User: The target is the type III secretion system SseB-like protein from Pseudonocardiaceae.

Target sequence: MVVLIDPEWSPAREGDAPPPEAVLGGWRASADGDRFEPSPRYRPTRPDSPTDPADAVLRLVVRGDADGDRLLAVLDDVYLGVAVDEAGAAVIAPSPDEVPSMLVVTAPAHRVRVAAPSWLEMVTLRDLAGVLPDDGVDVLVNPGAPYSMRVLASAIKEFVARPEGAAVDGADVK

Starting minibinder: SIRPVPYGPGVALIFEPEELLEALKEKFERIKEEGGEDEEEELEEIEFMLEAILRFGRLSRRLRREVEELLREVRRRR

In silico complex, binder last:
């Protein structure tokens, strides 16, 4: 099994297990590969540290240091949380630029900024591609966080439709 | 020896579920025999790691049952 640990944590003795607060999460097997499941118990040693691998890439994209394809790739490798109402339907809310969007978090720590009664966990990017309409609704990642981004439904659907193992470097993407 | 691997915002550690389970059993037996001021914190750490084995491990039916049994015993003592 593989577990992701806060880089500031060190074992007192070799072989000591990390405390719950030092664990960002771990990789869980699924039918189409292993995905990172974020831990709700993670407390970063540095409060400005990323909460999970997708948050780390999101921050790079917002700063202009990574592109949207890198964000889509990491989002496909993690489990996400989706805000839902009491009936279990996805909450749709306007993004800051006024586009109706599903509200998605990369880790439980980001839920505090979203007014929702409940959360659907263990959601994949491929699940989102399957439920998003062809137009009119996008995905707002980590709403209200300092690093937040609206991701186009068309970009999500196009990404997951690519054959597995297709090299981005070898593809002429428009 | 397995070295920690840098990965994104953290360090990836690889655990063998059966070896980790045996270490957690030994730790739990020590707690039951000795107790201590840190017992509740140590039990919480054991519980978390047992849950992690179930969540992230690839387990045989036998090993899953052993993990679940220890997890029940730890929860009873908490």
């Amino acid at each position: 099994m593989v577990v992701l640990i806060d880089p500031e944590w060190s074992p007192a003795r070799e072989g000591d297990a990390p405390p719950p607060e030092a664990v960002l999460g771990g990789w869980r097997a699924s039918a189409d590969g292993d995905r990172f499941e974020p831990s709700p118990r993670y407390r970063p040693t540095r409060p400005d540290s990323p909460t999970d691998p997708a948050d780390a890439v999101l921050r790079l994209v917002v700063r202009g240091d990574a592109d949207g394809d890198r964000l889509l790739a990491v989002l496909d490798d993690v489990y996400l949380g989706v805000a839902v109402d009491e009936a279990g339907a996805a909450v749709i809310a306007p993004s800051p630029d006024e586009v109706p969007s599903m509200l998605v978090v990369t880790a439980p720590a980001h839920r505090v900024r979203v007014a929702a009664p409940s959360w659907l966990e263990m959601v994949t990017l491929r699940d989102l591609a399957g439920v998003l309409p062809d137009d009119g609704v996008d995905v707002l990642v980590n709403p209200g966080a300092p690093y937040s981004m609206r991701v186009l439904a068309s970009a999500i659907k196009e990404f997951v439709a690519r054959p597995e193992g297709a090299a981005v470097d070898g593809a002429d993407v428009k | 020896s397995i070295r920690p691997v840098p990965y994104g915002p953290g360090v990836a550690l690889i655990f063998e579920p059966e070896e980790l389970l045996e270490a957690l059993k030994e730790k739990f037996e020590r707690i039951k025999e000795e107790g201590g001021e840190d017992e509740e914190e140590e039990l919480e750490e054991i519980e978390f790691m047992l849950e992690a084995i179930l969540r992230f491990g690839r387990l045989s039916r036998r090993l899953r049952r052993e993990v679940e049994e220890l997890l029940r015993e730890v929860r009873r003592r908490r």

Expert: All structures and effects on binding here are computational predictions, not measurements.

User: Does the binder bind better with P9L, A12K and F56I?

Expert: No, it is predicted to bind far worse. Originally, binder Pro9 sits against a target patch including Leu4, Leu24 and Pro50, Ala12 grazes the target's first strand, and Phe56 covers target Gly25 through Arg28. The mutant has no reliable placement, and no single substitution can be blamed.

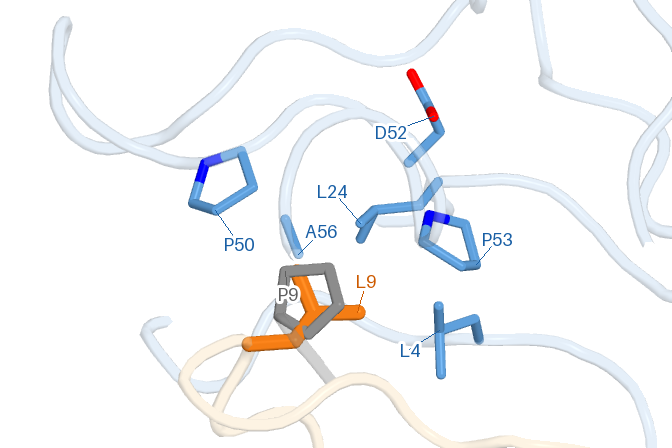
P9L near target Leu4, Leu24 and Pro50, with the old side chain gray, the new orange and target residues blue. Here and below, any dashes link polar atoms that lie close in one sampled model; only those that persist from model to model count as bonds in the text.

User: Can I order L13E without worrying about losing binding?

Expert: No, predicted binding drops sharply. Binder Leu13, in strand 2, forms a backbone hydrogen bond with target Val3 and rests against Ile5. With glutamate, no dependable complex emerges, probably because a charge suits these nonpolar neighbors poorly.

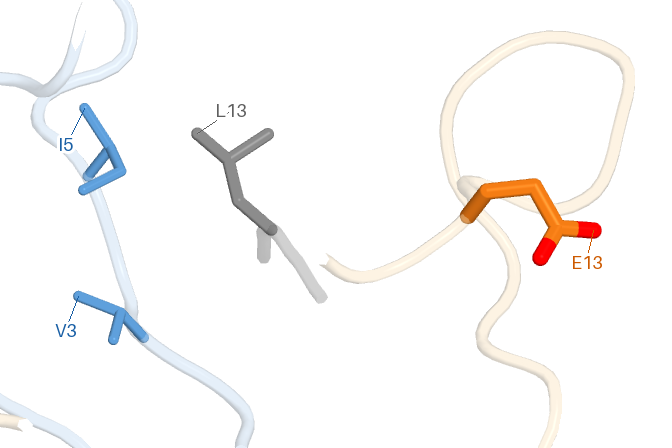
L13E, overlaid on the earlier pose, with target Val3 and Ile5.

User: Do F48L and F56P weaken binding?

Expert: Yes, severely, according to the prediction. Both rings belong to binder helix 2, with Phe48 meeting target Pro20, Val23 and Arg41. Without them, the docking is uncertain. Proline may also distort the helix, but the two effects are inseparable.

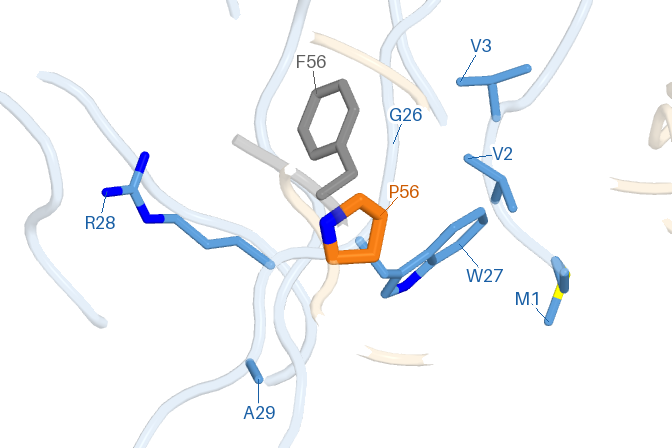
F56P near target Gly26, Trp27 and Arg28.

User: After G10F, does the binder bind more or less avidly?

Expert: More avidly, the prediction suggests. Gly10, in binder strand 2, hardly reaches the target, whereas Phe10 contacts target Leu4, Leu24, Pro50, Asp52 and Ala56. Binder Pro9 gives up Leu4, Leu24 and Pro50, while Leu13 gains target Pro18. The ring probably fills this largely nonpolar patch better than proline does. This mutant becomes the reference.

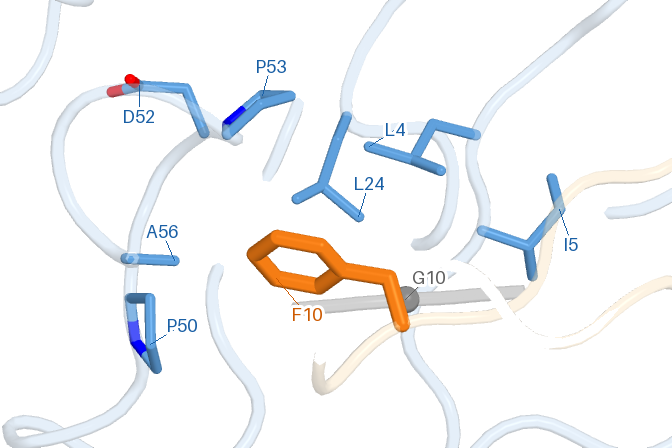
G10F with target Leu4, Leu24, Pro50 and Ala56.

User: Characterise the binding outcome of F10L, I53L and R55L.

Expert: Predicted binding is impaired. Binder Leu10 keeps most of the ring's partners, trading target Asp52 for Pro7, and Leu53 still touches target Met1. In helix 2, replacing Arg55 removes a salt bridge to target Glu37, though also a like-charge encounter with Arg28. The lost bridge or smaller side chain at 10 could be responsible.

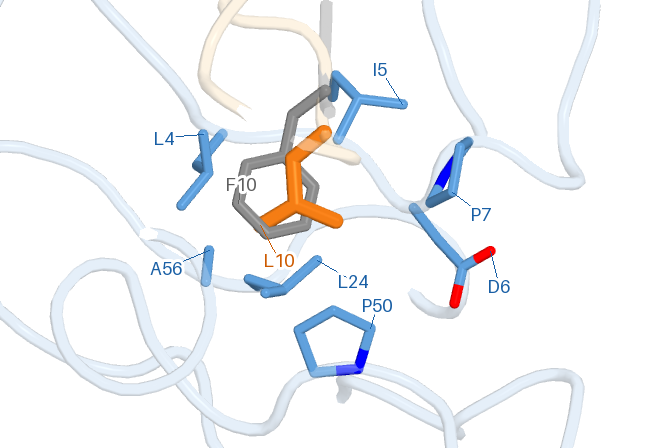
F10L with target Leu4, Pro7, Leu24 and Pro50.

User: Would A12I strengthen the binder's grip?

Expert: No, the modelled grip weakens. Ala12, in binder strand 2, only brushes the target, while isoleucine reaches target Val2 and Trp27. Added contacts don't explain a loss, though the branched side chain may crowd the paired strands.

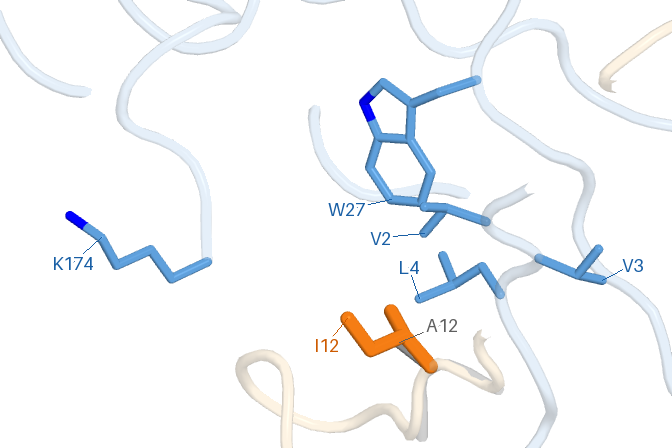
A12I with target Val2, Val3, Leu4 and Trp27.

User: Is binding better with L20M and R58L?

Expert: No, it is predicted to be about the same. In binder helix 1, Leu20 touches target Met1, while Met20 reaches Ala17 instead. Replacing the binder's loop residue Arg58 removes a salt bridge to target Asp34. That bridge may be dispensable, or offset by new contacts such as binder Ile14 with target Val2. The reference stays.

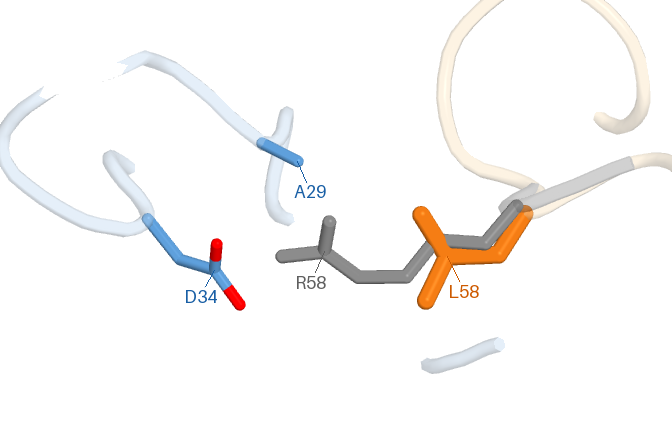
R58L with target Ala29 and Asp34.

User: Can I safely order P9G with F10L?

Expert: No, binding is expected to fall steeply. Glycine loses the contact between the binder's loop residue Pro9 and target Ala56, and Leu10 lacks the ring's contacts with target Leu24 and Asp52. A looser loop beside a smaller side chain may leave this patch poorly filled.

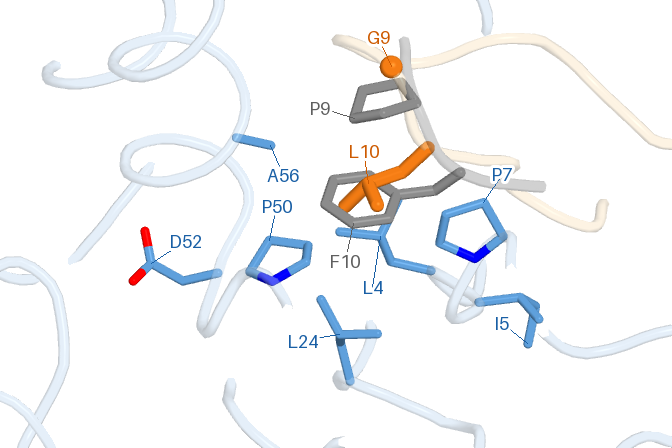
P9G and F10L near target Leu4, Leu24 and Ala56.

User: Do F10Y and F15W weaken binding?

Expert: Yes, the predicted loss is large. Binder Tyr10 hydrogen-bonds to the backbone of target Pro50 but loses Asp52 and Ala56. In strand 2, Trp15 keeps Phe15's backbone bond to target Met1, but its side chain trades Met1 for Pro18. Either larger ring may fit poorly.

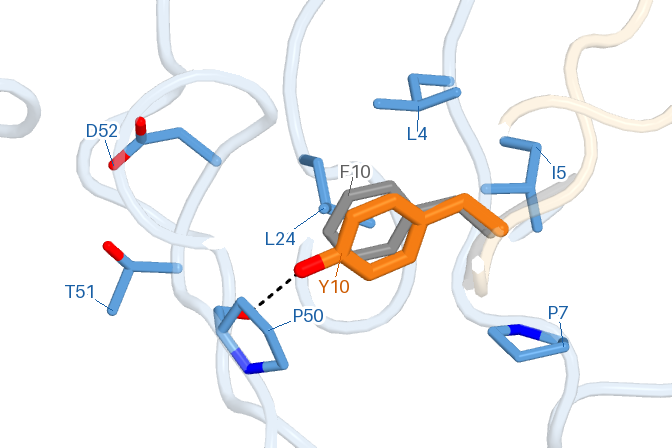
F10Y with target Leu4, Leu24 and Pro50.

User: After L13A, F15G and M49L, is binding more or less avid?

Expert: Much less avid, as modelled. The binder's strand keeps its backbone bonds, but Ala13 loses target Pro18 and Gly15 has no side chain to cover target Met1 and Val3. In helix 2, Leu49 scarcely reaches target Ala17, which Met49 contacts. Backbone pairing seems insufficient without nonpolar bulk.

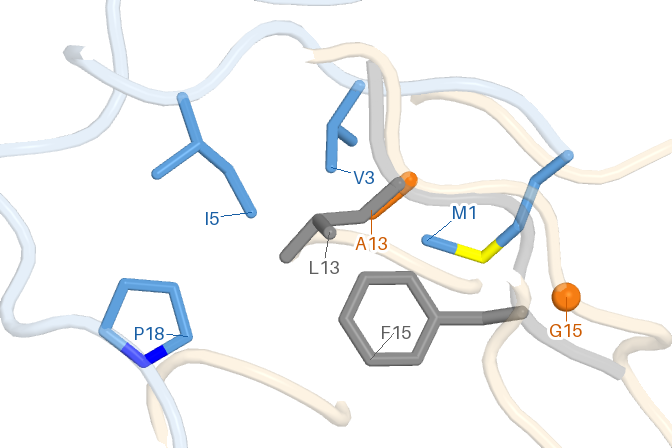
L13A and F15G with target Met1, Val3, Ile5 and Pro18.

User: Characterise the outcome of L21F.

Expert: Predicted binding is essentially unchanged. Neither side chain at this position in binder helix 1 makes lasting contact with the target, which probably explains the tolerance. Binder Pro17 gains contact with target Met1, without evident benefit. Leu21 stays.

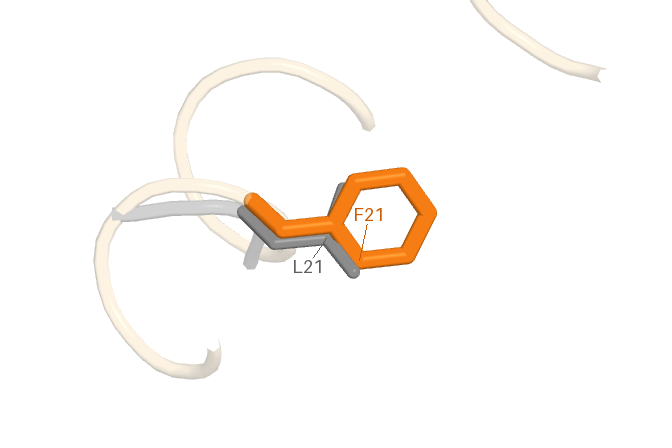
L21F, with no target residue close enough to draw.

User: Would F10L, F15Y and E44R strengthen the grip?

Expert: No, the computed grip is far weaker. Binder Leu10 loses target Asp52 and Ala56, while Tyr15 preserves Phe15's contacts. In helix 2, Glu44 forms a salt bridge with target Arg41, which Arg44 cannot. Charge reversal plausibly contributes, but it isn't tested alone.

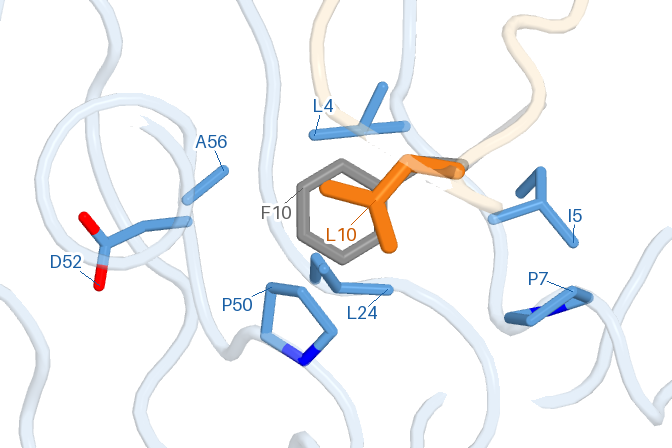
F10L with target Leu4, Leu24, Asp52 and Ala56.

User: Does the binder bind better with E16D, P17D and E45N?

Expert: Yes, it is predicted to bind better. In binder helix 1, Pro17 only skims target Met1, whereas Asp17 lies against it and hydrogen-bonds to its backbone. Binder position 16 stays clear of the target, and 45 still grazes target Pro19 and Pro20. Binder Ile14 gains target Val2, and Ala52 replaces Leu20 against Met1. The new hydrogen bond is a plausible but unproven cause. All three substitutions enter the reference.

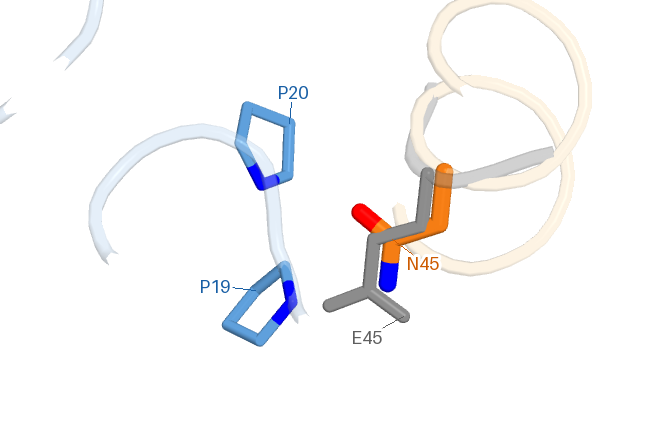
E45N with target Pro19 and Pro20.

User: Can I order D17E, A52V and F56Y without losing binding?

Expert: No, predicted binding drops. Binder Glu17 and Val52 both still touch target Met1, but the longer acid loses the hydrogen bond. Tyr56 bonds to the backbone of target Glu37 while losing Val3, Trp27 and Arg28. Binder Glu44's salt bridge also disappears, so several losses could contribute.

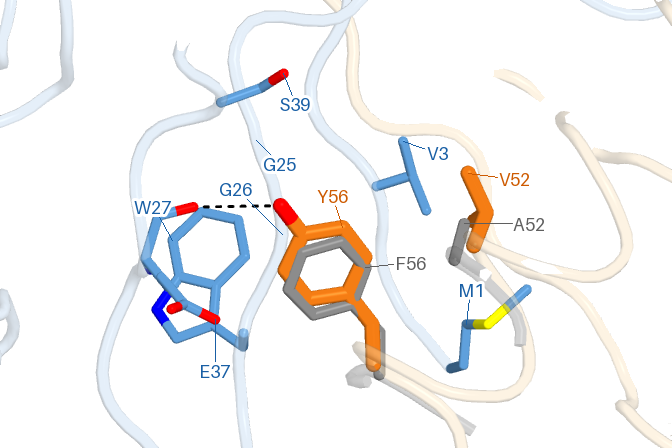
F56Y and A52V near target Met1, Gly26, Trp27 and Glu37.

User: Does F56I alone weaken binding?

Expert: Yes, in the prediction it does. Binder Ile56 retains target Met1, Gly26, Trp27 and Arg28 but loses Val3, Gly25 and Glu37. A flat ring probably covers this glycine-containing stretch better than a short, branched side chain.

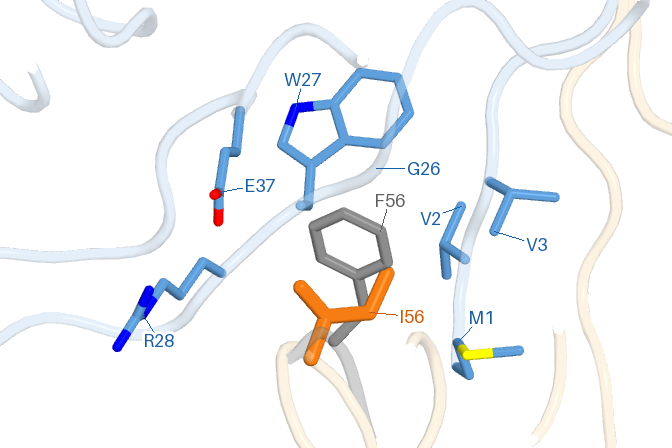
F56I with target Val3, Gly26, Trp27 and Glu37.

User: After I2P and E44D, is binding more or less avid?

Expert: More avid, by the prediction. Near the binder's N-terminus, Pro2 has less contact with target Gly15 than Ile2 does, and the shorter Asp44 keeps the salt bridge to target Arg41. These contacts don't explain the gain. Both substitutions join the reference.

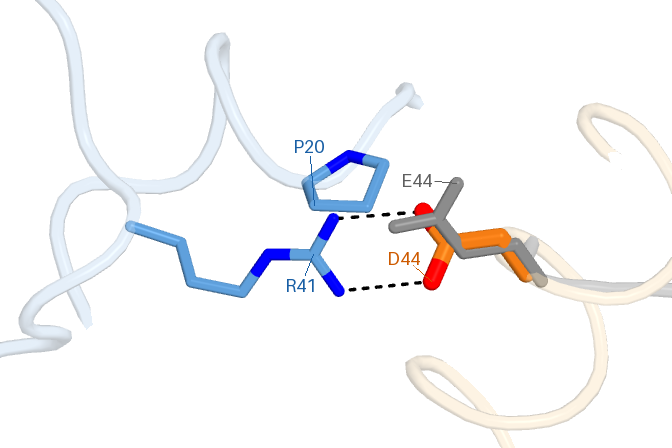
E44D with target Pro20 and Arg41.

User: Which design is best overall?

Expert: This last reference, carrying I2P, G10F, E16D, P17D, E44D and E45N. It is predicted to bind far better than the start, with a confidently modelled interface.

Final sequence: SPRPVPYGPFVALIFDDEELLEALKEKFERIKEEGGEDEEEELDNIEFMLEAILRFGRLSRRLRREVEELLREVRRRR

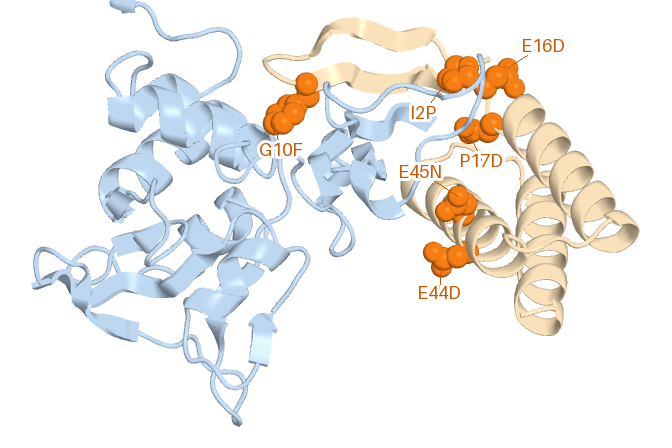
The final complex, target pale blue and binder pale orange, with side chains that differ from the start as orange spheres.

User: What does this target want from a binder?

Expert: The predictions favor a strand that pairs through binder Val11, Leu13 and Phe15 with target Ile5, Val3 and Met1, with nonpolar bulk at 13 and 15. Single substitutions give the firmest lessons: phenylalanine at 10 for the target's Leu4 and Leu24 patch, alanine over isoleucine at 12, leucine over glutamate at 13, and phenylalanine over isoleucine at 56, across target Gly25 through Arg28.

More tentatively, they favor keeping binder Pro9 and Phe48, Asp17 at the target's N-terminus, an acid at 44 facing target Arg41, and Arg55 facing target Glu37. Binder positions 20, 21 and 58 look more tolerant. They discourage proline at 56, a positive charge at 44, and leucine or tyrosine at 10, although each of those appears only alongside other substitutions.